# Nanobody substitutions against a Natronorubrum protein

The target is a halobacterial output domain-containing protein from Natronorubrum, possibly just one domain of it. The binding site spans an exposed strand and a neighbouring helix.

Target sequence: MKSHYDQQIITDGGTETFIKREPNEPVSQTIIRGIAEIEGVPECNLSPLYNSVEPELLNRLMKHSQRHQSDLSIEFTYEGWTILVRGDKEIKITDDALNCKNS

Starting nanobody: QVQLQESGGGLVQPGGSLTLSCAASGYTFSNSYFGWFRQAPGKENEGVAAIDYNGRILTYADSVKGRFTISRDNAKDTVYLRMNSLKPEDTAIYYCASAEGGFSRRRRYDYWGQGTQVTVSS

Predicted complex (target, then binder):
Amino acid sequence: MKSHYDQQIITDGGTETFIKREPNEPVSQTIIRGIAEIEGVPECNLSPLYNSVEPELLNRLMKHSQRHQSDLSIEFTYEGWTILVRGDKEIKITDDALNCKNS
Amino acid sequence: QVQLQESGGGLVQPGGSLTLSCAASGYTFSNSYFGWFRQAPGKENEGVAAIDYNGRILTYADSVKGRFTISRDNAKDTVYLRMNSLKPEDTAIYYCASAEGGFSRRRRYDYWGQGTQVTVSS
Repeated sequence: MKSHYDQQIITDGGTETFIKREPNEPVSQTIIRGIAEIEGVPECNLSPLYNSVEPELLNRLMKHSQRHQSDLSIEFTYEGWTILVRGDKEIKITDDALNCKNS
Repeated sequence: QVQLQESGGGLVQPGGSLTLSCAASGYTFSNSYFGWFRQAPGKENEGVAAIDYNGRILTYADSVKGRFTISRDNAKDTVYLRMNSLKPEDTAIYYCASAEGGFSRRRRYDYWGQGTQVTVSS
């Protein structure tokens, strides 16, 4: 019998998660897909991304930044996560600071 | 019948590097997510890094961000933890763990390896 119980929980004060974009995937879809997988729910169960950022404008800004190699970054909150998008890099997600008491 | 076996631990000086491997057998590797955990003497298990079934979602504890990299090779049924800039605080037994299904915020890990010792000391 294994001595470990059913489950281990990550308990440090924060978690840094990176979501890699699929080929030809818009940044907005990468965010929705990644958050749905992390939350363990279907994408349709998430709040509309539009309530946090205009998805078409986000996608256009990021494409423009990639073409011109500008140093653009966009940060916003979605589904309790802080989302950081930079150029054509991986999307970085950190736990919302509001959920991290005494950290 | 699922088995996870860690390897690659050892003694290293501060600032050094190690790469741990976790070989998996007895189930469908490509349908599983994996995590690395560590337990130092007198401390509880700490999650270190996790990776989803297709390697596109990667999570790291704050204590190791920028220093550790998790990866997977589905052709070899193996998960790796590349550890750079090691500190004495990284000294622990490192465990590989996995479960089938989706990568969720409340990650459950059903299968665990026996662990490999990593010691960082002068």

All structures and binding effects here are computed, and none comes from experiment. Nanobody numbering is sequential, and target residues are marked as such. Each variant is built on and compared with the parent sequence, the best design so far.

## p.Asp52His/p.Gly55Arg/p.Leu58Tyr

What happens when three CDR2 side chains grow? The result is a large predicted loss. In the parent, Asp52 sits near the like-charged target Glu37, Gly55 grazes target Lys20, and Leu58 forms a backbone hydrogen bond with target Phe18. Arginine might repel that lysine, but the variant has no reliable pose to check.

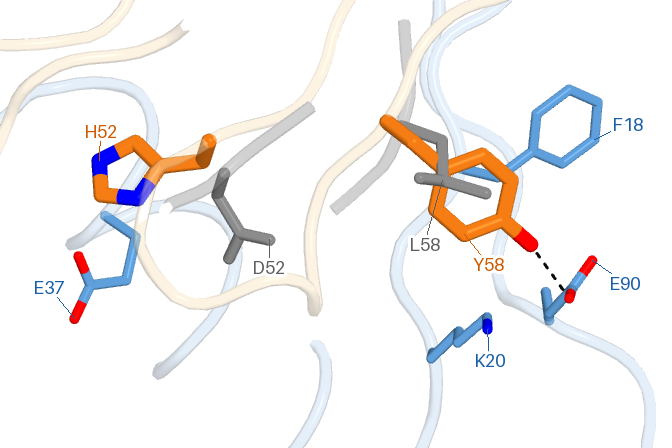
Substitutions p.Leu58Tyr/p.Asp52His near target Phe18, Lys20 and Glu37, with old side chains gray, new ones orange and target residues blue. Only one of the repeated predictions is pictured each time, with dashes for its possible hydrogen bonds; the description keeps to bonds found in a majority of the models.

## p.Arg56Lys/p.Arg108His

Can other basic residues replace two arginines? This pair is expected to reduce affinity sharply. Arg56 lies against target Lys20 and Glu22 and hydrogen-bonds to the backbone of target Lys20 and Arg21; Arg108 is peripheral. Lysine keeps the charge but lacks arginine's flat tip, which may matter, though the pose is uncertain.

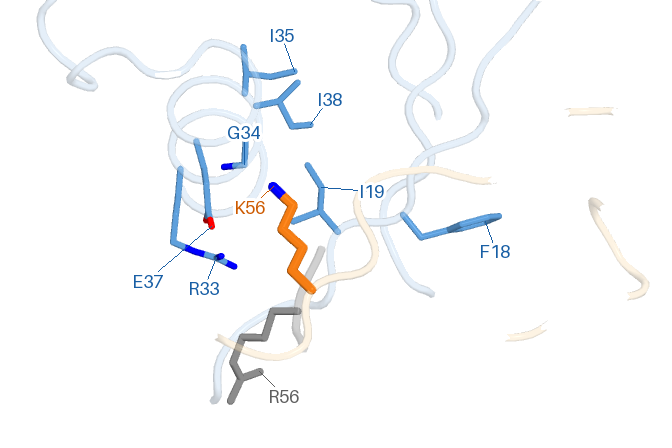
Substitution p.Arg56Lys, overlaid on the parent pose, near target Ile19, Arg33 and Glu37.

## p.Leu58Trp/p.Arg106Gln/p.Tyr109Lys

How does tryptophan in CDR2 fare alongside two CDR3 substitutions? A large loss is predicted, with no dependable pose. Arg106 and Tyr109 have little target contact in the parent, so one possibility is that the double ring disturbs position 58's backbone pairing with target Phe18.

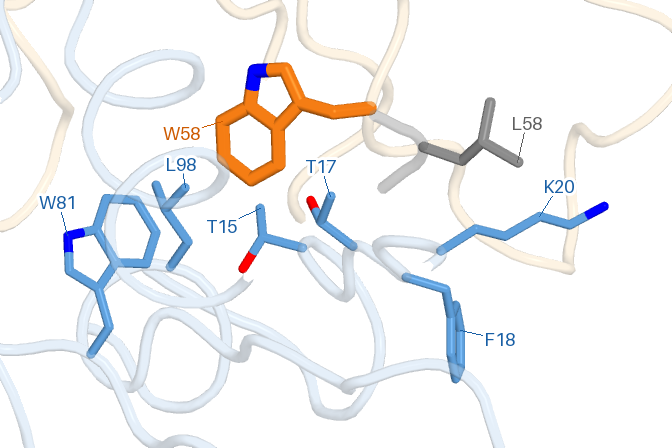
Substitution p.Leu58Trp near target Thr17, Phe18 and Lys20.

## p.Ile57Lys/p.Arg108Val/p.Asp110Arg

What does redistributing charge do? It is expected to reduce affinity. Ile57 nestles among target Ile19, Gly34, Glu37 and Ile38, while the two CDR3 residues are marginal. Burying lysine in this largely nonpolar patch is plausibly costly, although the variant cannot be placed confidently.

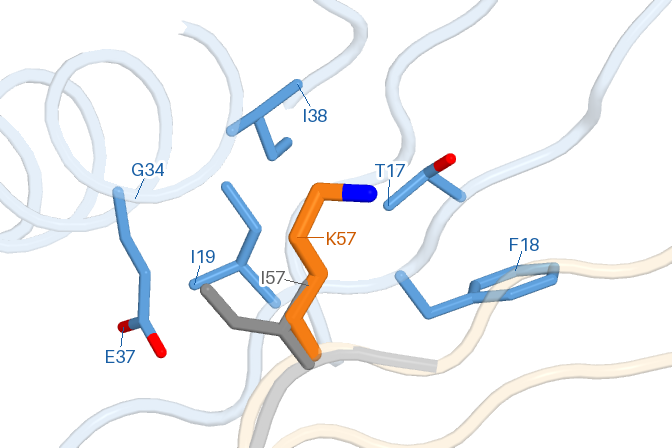
Substitution p.Ile57Lys, overlaid on the parent pose, near target Ile19, Gly34, Glu37 and Ile38.

## p.Thr59Trp/p.Phe103Lys/p.Tyr111Arg

And if one aromatic ring is added and two removed? The predicted loss is large and the pose unresolved. Thr59 rests on target Thr15 and hydrogen-bonds to target Thr17, using a small, polar side chain that tryptophan is unlikely to mimic. Phe103 only brushes the target, and Tyr111 has no lasting contact.

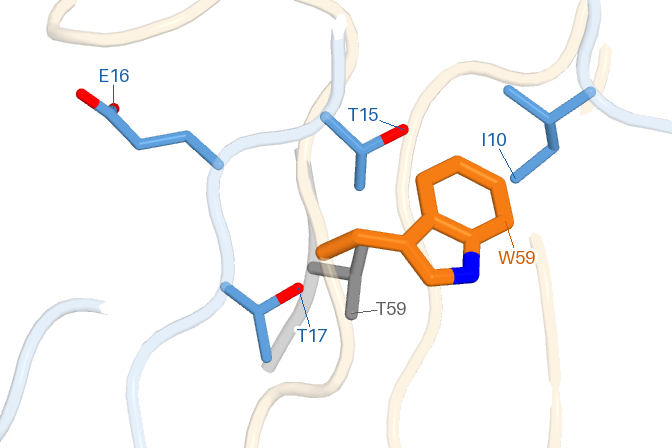
Substitution p.Thr59Trp, overlaid on the parent pose, near target Thr15, Glu16 and Thr17.

## p.Ile57Pro/p.Arg106Ser/p.Tyr111Met

What follows from proline in CDR2 and two smaller CDR3 residues? Affinity is expected to fall steeply. Only Ile57 has steady contacts in the parent. Proline could lose that packing and distort the backbone pairing on either side, but no trustworthy pose confirms this.

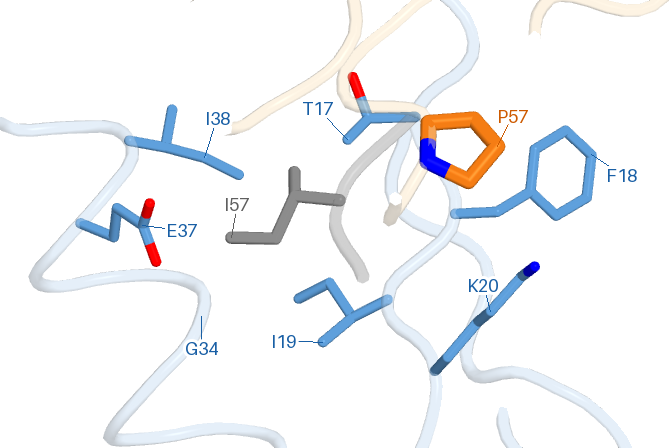
Substitution p.Ile57Pro, overlaid on the parent pose, near target Phe18, Ile19 and Ile38.

## p.Arg56His/p.Ser104Gly/p.Tyr109Phe

How does shortening three side chains play out? It brings a large predicted loss, without a credible pose. Histidine may be too short to cover target Lys20 and Glu22 as Arg56 does. Ser104 and Tyr109 scarcely reach the target, though glycine could loosen CDR3.

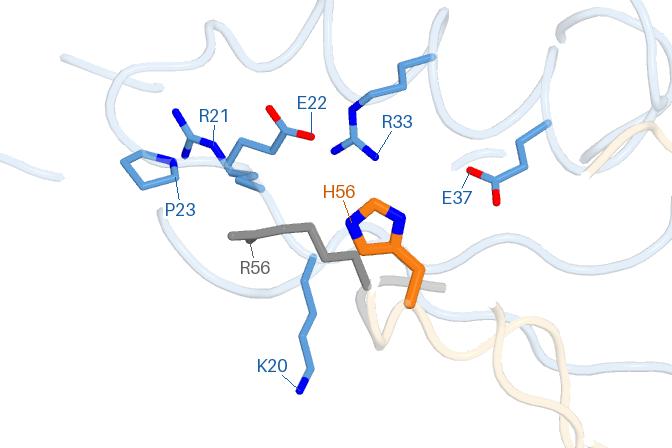
Substitution p.Arg56His, overlaid on the parent pose, near target Lys20, Arg21 and Glu22.

## p.Phe103Gly/p.Arg108Ser/p.Tyr109Trp

What comes of changing CDR3 alone? These substitutions are expected to reduce affinity. Phe103 skims target Glu37 and Ile38, and the other two lie lightly near target Gln7. With the variant's pose uncertain, such faint contacts do not explain the outcome.

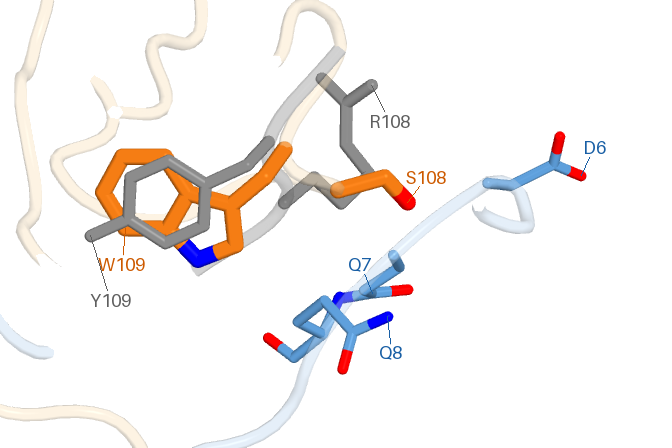
Substitutions p.Tyr109Trp/p.Arg108Ser, overlaid on the parent pose, near target Asp6, Gln7 and Gln8.

## p.Asp52Ser/p.Arg56Tyr/p.Phe103Tyr

What do three hydroxyl-bearing side chains do? They give a predicted gain and carry forward into the new parent sequence. Ser52 removes the negative charge beside target Glu37. Tyr56 gives up the bond to target Arg21 but keeps the backbone bond to target Lys20 and the packing against target Lys20 and Glu22, suggesting that a long, flat side chain matters more than charge. Tyr103 now settles against target Ile38. Their separate contributions are unknown.

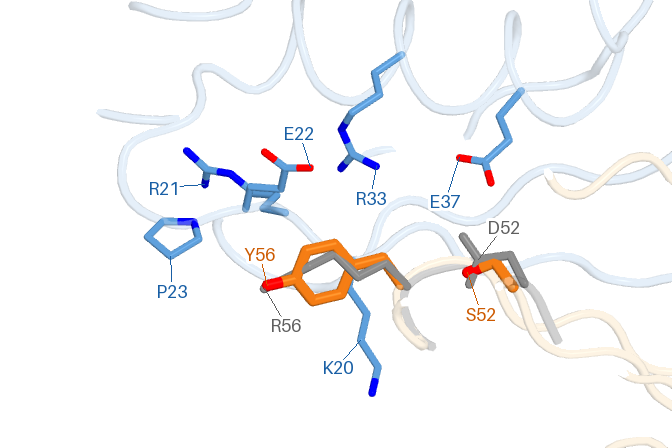
Substitutions p.Arg56Tyr/p.Asp52Ser near target Lys20, Glu22 and Glu37.

## p.Leu58Phe/p.Arg106Gly

What about phenylalanine in CDR2 with glycine in CDR3? The pair is expected to enhance affinity, and this variant becomes the parent sequence. Phe58 retains leucine's backbone bond and contact with target Lys20, adding packing against target Phe18 and Glu90. Gly106 removes a positive charge near target Lys101, and Thr59 gains packing against target Thr17. The earlier tyrosine and tryptophan variants at 58 may reflect a tight fit or their accompanying substitutions.

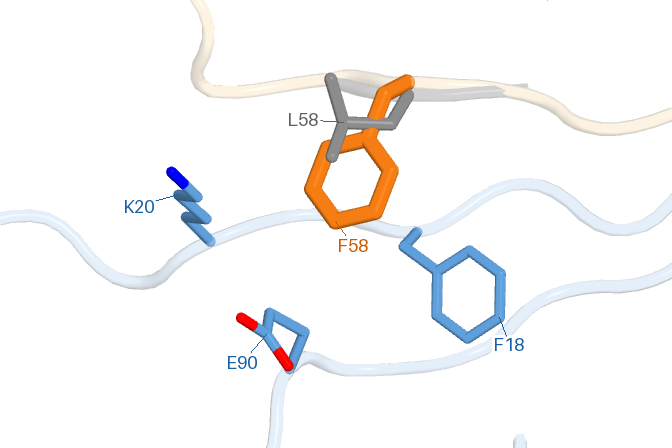
Substitution p.Leu58Phe near target Phe18, Lys20 and Glu90.

## p.Phe58Gln/p.Asp110Ile

What if one position turns polar and another nonpolar? A large predicted loss follows, with no reliable pose. Glutamine probably cannot replace the ring's packing against target Phe18, Lys20 and Glu90. Asp110 has no persistent target contact, but could influence the shape of CDR3.

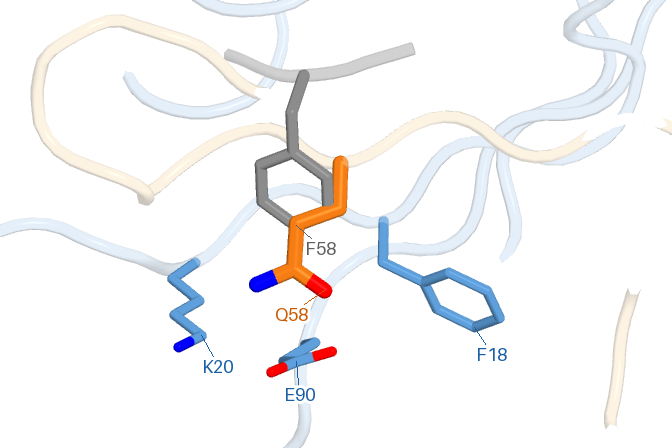
Substitution p.Phe58Gln near target Phe18, Lys20 and Glu90.

## p.Tyr53Phe/p.Tyr109Trp

Do two aromatic exchanges matter? Predicted affinity is essentially unchanged, and the parent sequence stays. Position 53 still grazes target Glu37, while 109 loses its faint touch on target Tyr5. The pose shifts: Ser52 and Asn54 gain hydrogen bonds to target Glu37, but Tyr56 and Tyr60 lose packing, changes that may cancel.

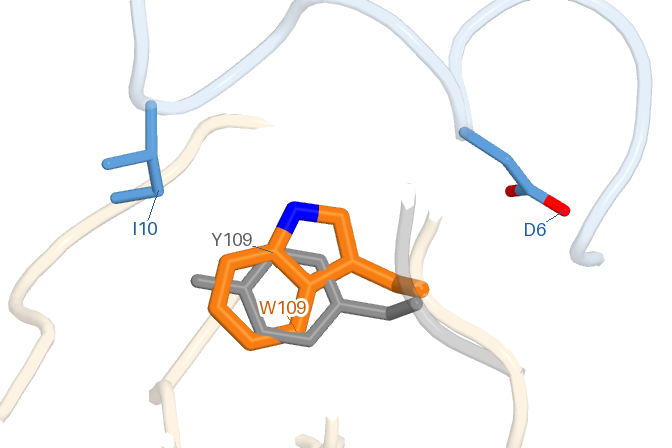
Substitution p.Tyr109Trp near target Asp6 and Ile10, with the parent overlaid on the variant's pose.

## p.Ile57Leu/p.Tyr109Trp/p.Asp110Pro

How does an isoleucine isomer fare with two CDR3 substitutions? The combination is expected to reduce affinity greatly. Leu57 still meets target Glu37 and Ile38 but loses target Ile19 and Gly34, so branching may matter. Positions 109 and 110 remain marginal. Trp109 appeared in the preceding neutral variant, which points toward Leu57 or a backbone effect of Pro110.

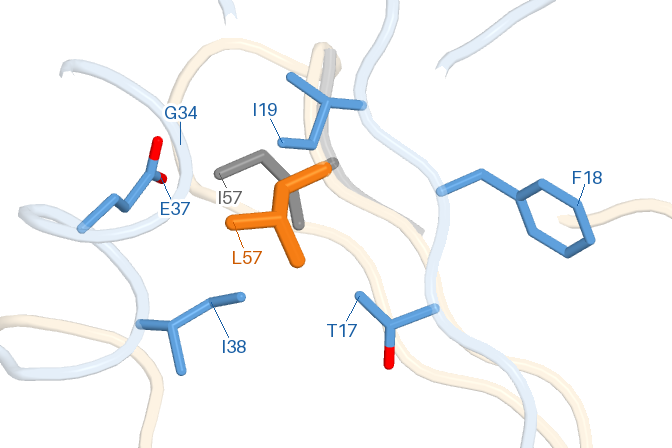
Substitution p.Ile57Leu near target Ile19, Gly34, Glu37 and Ile38.

## p.Tyr53Ile/p.Thr59Tyr/p.Arg105Gly

What results from changing both loops at these positions? The variant shows a large predicted loss and no settled pose. Tyr53 is peripheral, but tyrosine may crowd Thr59's place beside target Thr15 and Thr17. Glycine removes the Arg105 side chain, which lies on target Trp81 and forms salt bridges with target Glu39 and Asp95.

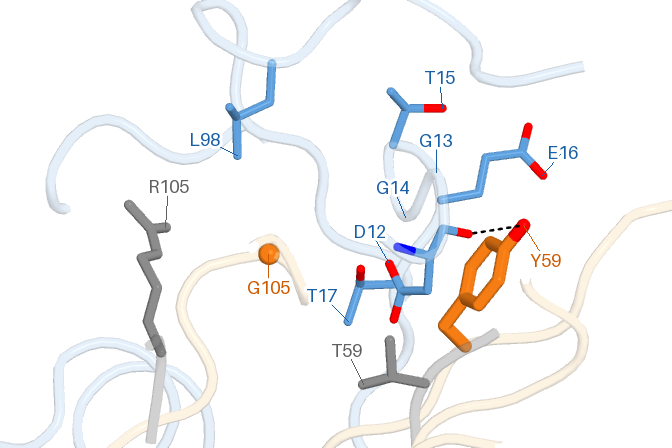
Substitutions p.Thr59Tyr/p.Arg105Gly near target Thr15, Glu16 and Thr17.

## p.Tyr103Met/p.Arg105Gly

What does the same glycine do beside a methionine? A loss is predicted. Gly105 keeps none of arginine's contacts, including its backbone bond to target Ile38, and Met103 merely brushes target Glu37 and Ile38, which Tyr103 holds closely. New contacts from Tyr33 to target Glu37 and from Phe37 to target Gln8 apparently fail to compensate.

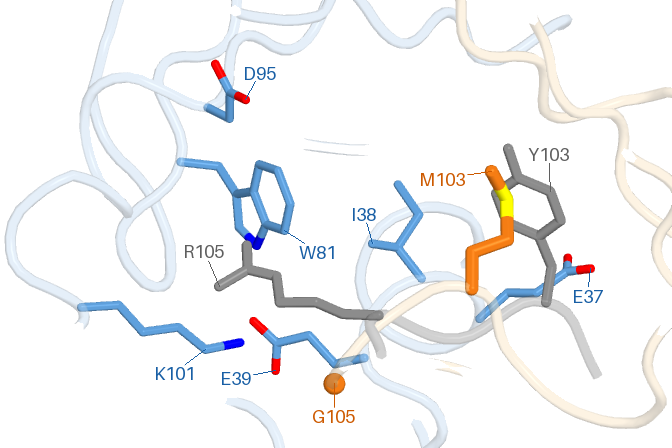
Substitutions p.Arg105Gly/p.Tyr103Met near target Ile38, Glu39, Trp81 and Asp95.

## p.Tyr33Thr/p.Ser104Ile/p.Arg108Pro

What is the effect of one CDR1 and two CDR3 substitutions? Together they are expected to enhance affinity and are kept. Ile104 covers target Gly40, whose lack of a side chain leaves room, whereas serine only skims the helix. Positions 33 and 108 have no steady contact before or after. Thr59 gains a hydrogen bond to target Glu16, and Asp62 trades one with target Gly14 for one with target Thr15. Ile57 loses target Gly34 and Thr59 loses target Thr15, so the cause of the gain remains uncertain.

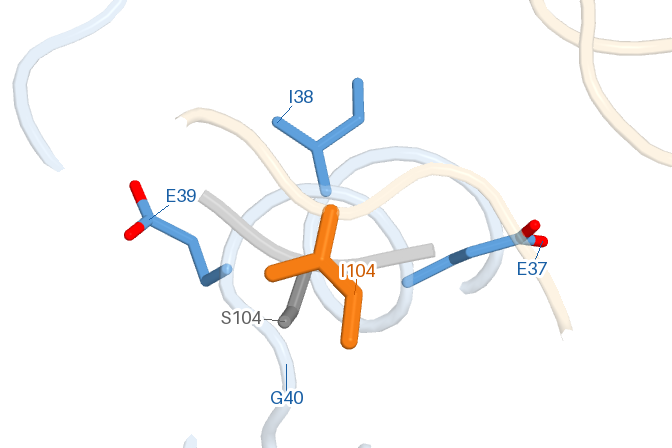
Substitution p.Ser104Ile near target Glu37, Ile38, Glu39 and Gly40.

## The resulting nanobody

That last variant is the best overall, with a large predicted gain over the start and a moderately confident interface.

Final sequence: QVQLQESGGGLVQPGGSLTLSCAASGYTFSNSTFGWFRQAPGKENEGVAAISYNGYIFTYADSVKGRFTISRDNAKDTVYLRMNSLKPEDTAIYYCASAEGGYIRGRPYDYWGQGTQVTVSS

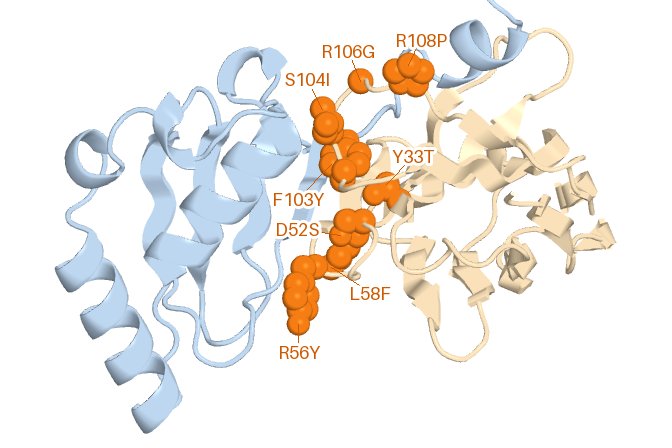
The final complex, with the target pale blue, the nanobody pale orange and side chains that differ from the start as orange spheres.

## What the target wants

The predictions favor backbone pairing between nanobody positions 56, 58 and 60 and the target strand from Thr15 to Lys20. Along it, they favor a long, flat side chain at 56, isoleucine at 57 against target Ile19 and Ile38, phenylalanine at 58 against target Phe18, and small, polar threonine at 59. Framework residues Tyr60, Asp62 and Lys65 extend this contact.

In CDR3, the preferred arrangement has tyrosine at 103 against target Asp12 and Ile38, nonpolar bulk at 104 over target Gly40, and arginine at 105 reaching target Trp81 and Asp95.

The predictions argue against like charges near target Glu37 and Lys101, charge or proline at 57, glutamine at 58, large rings at 59 and glycine at 105. Every variant combines substitutions, so each preference is an inference.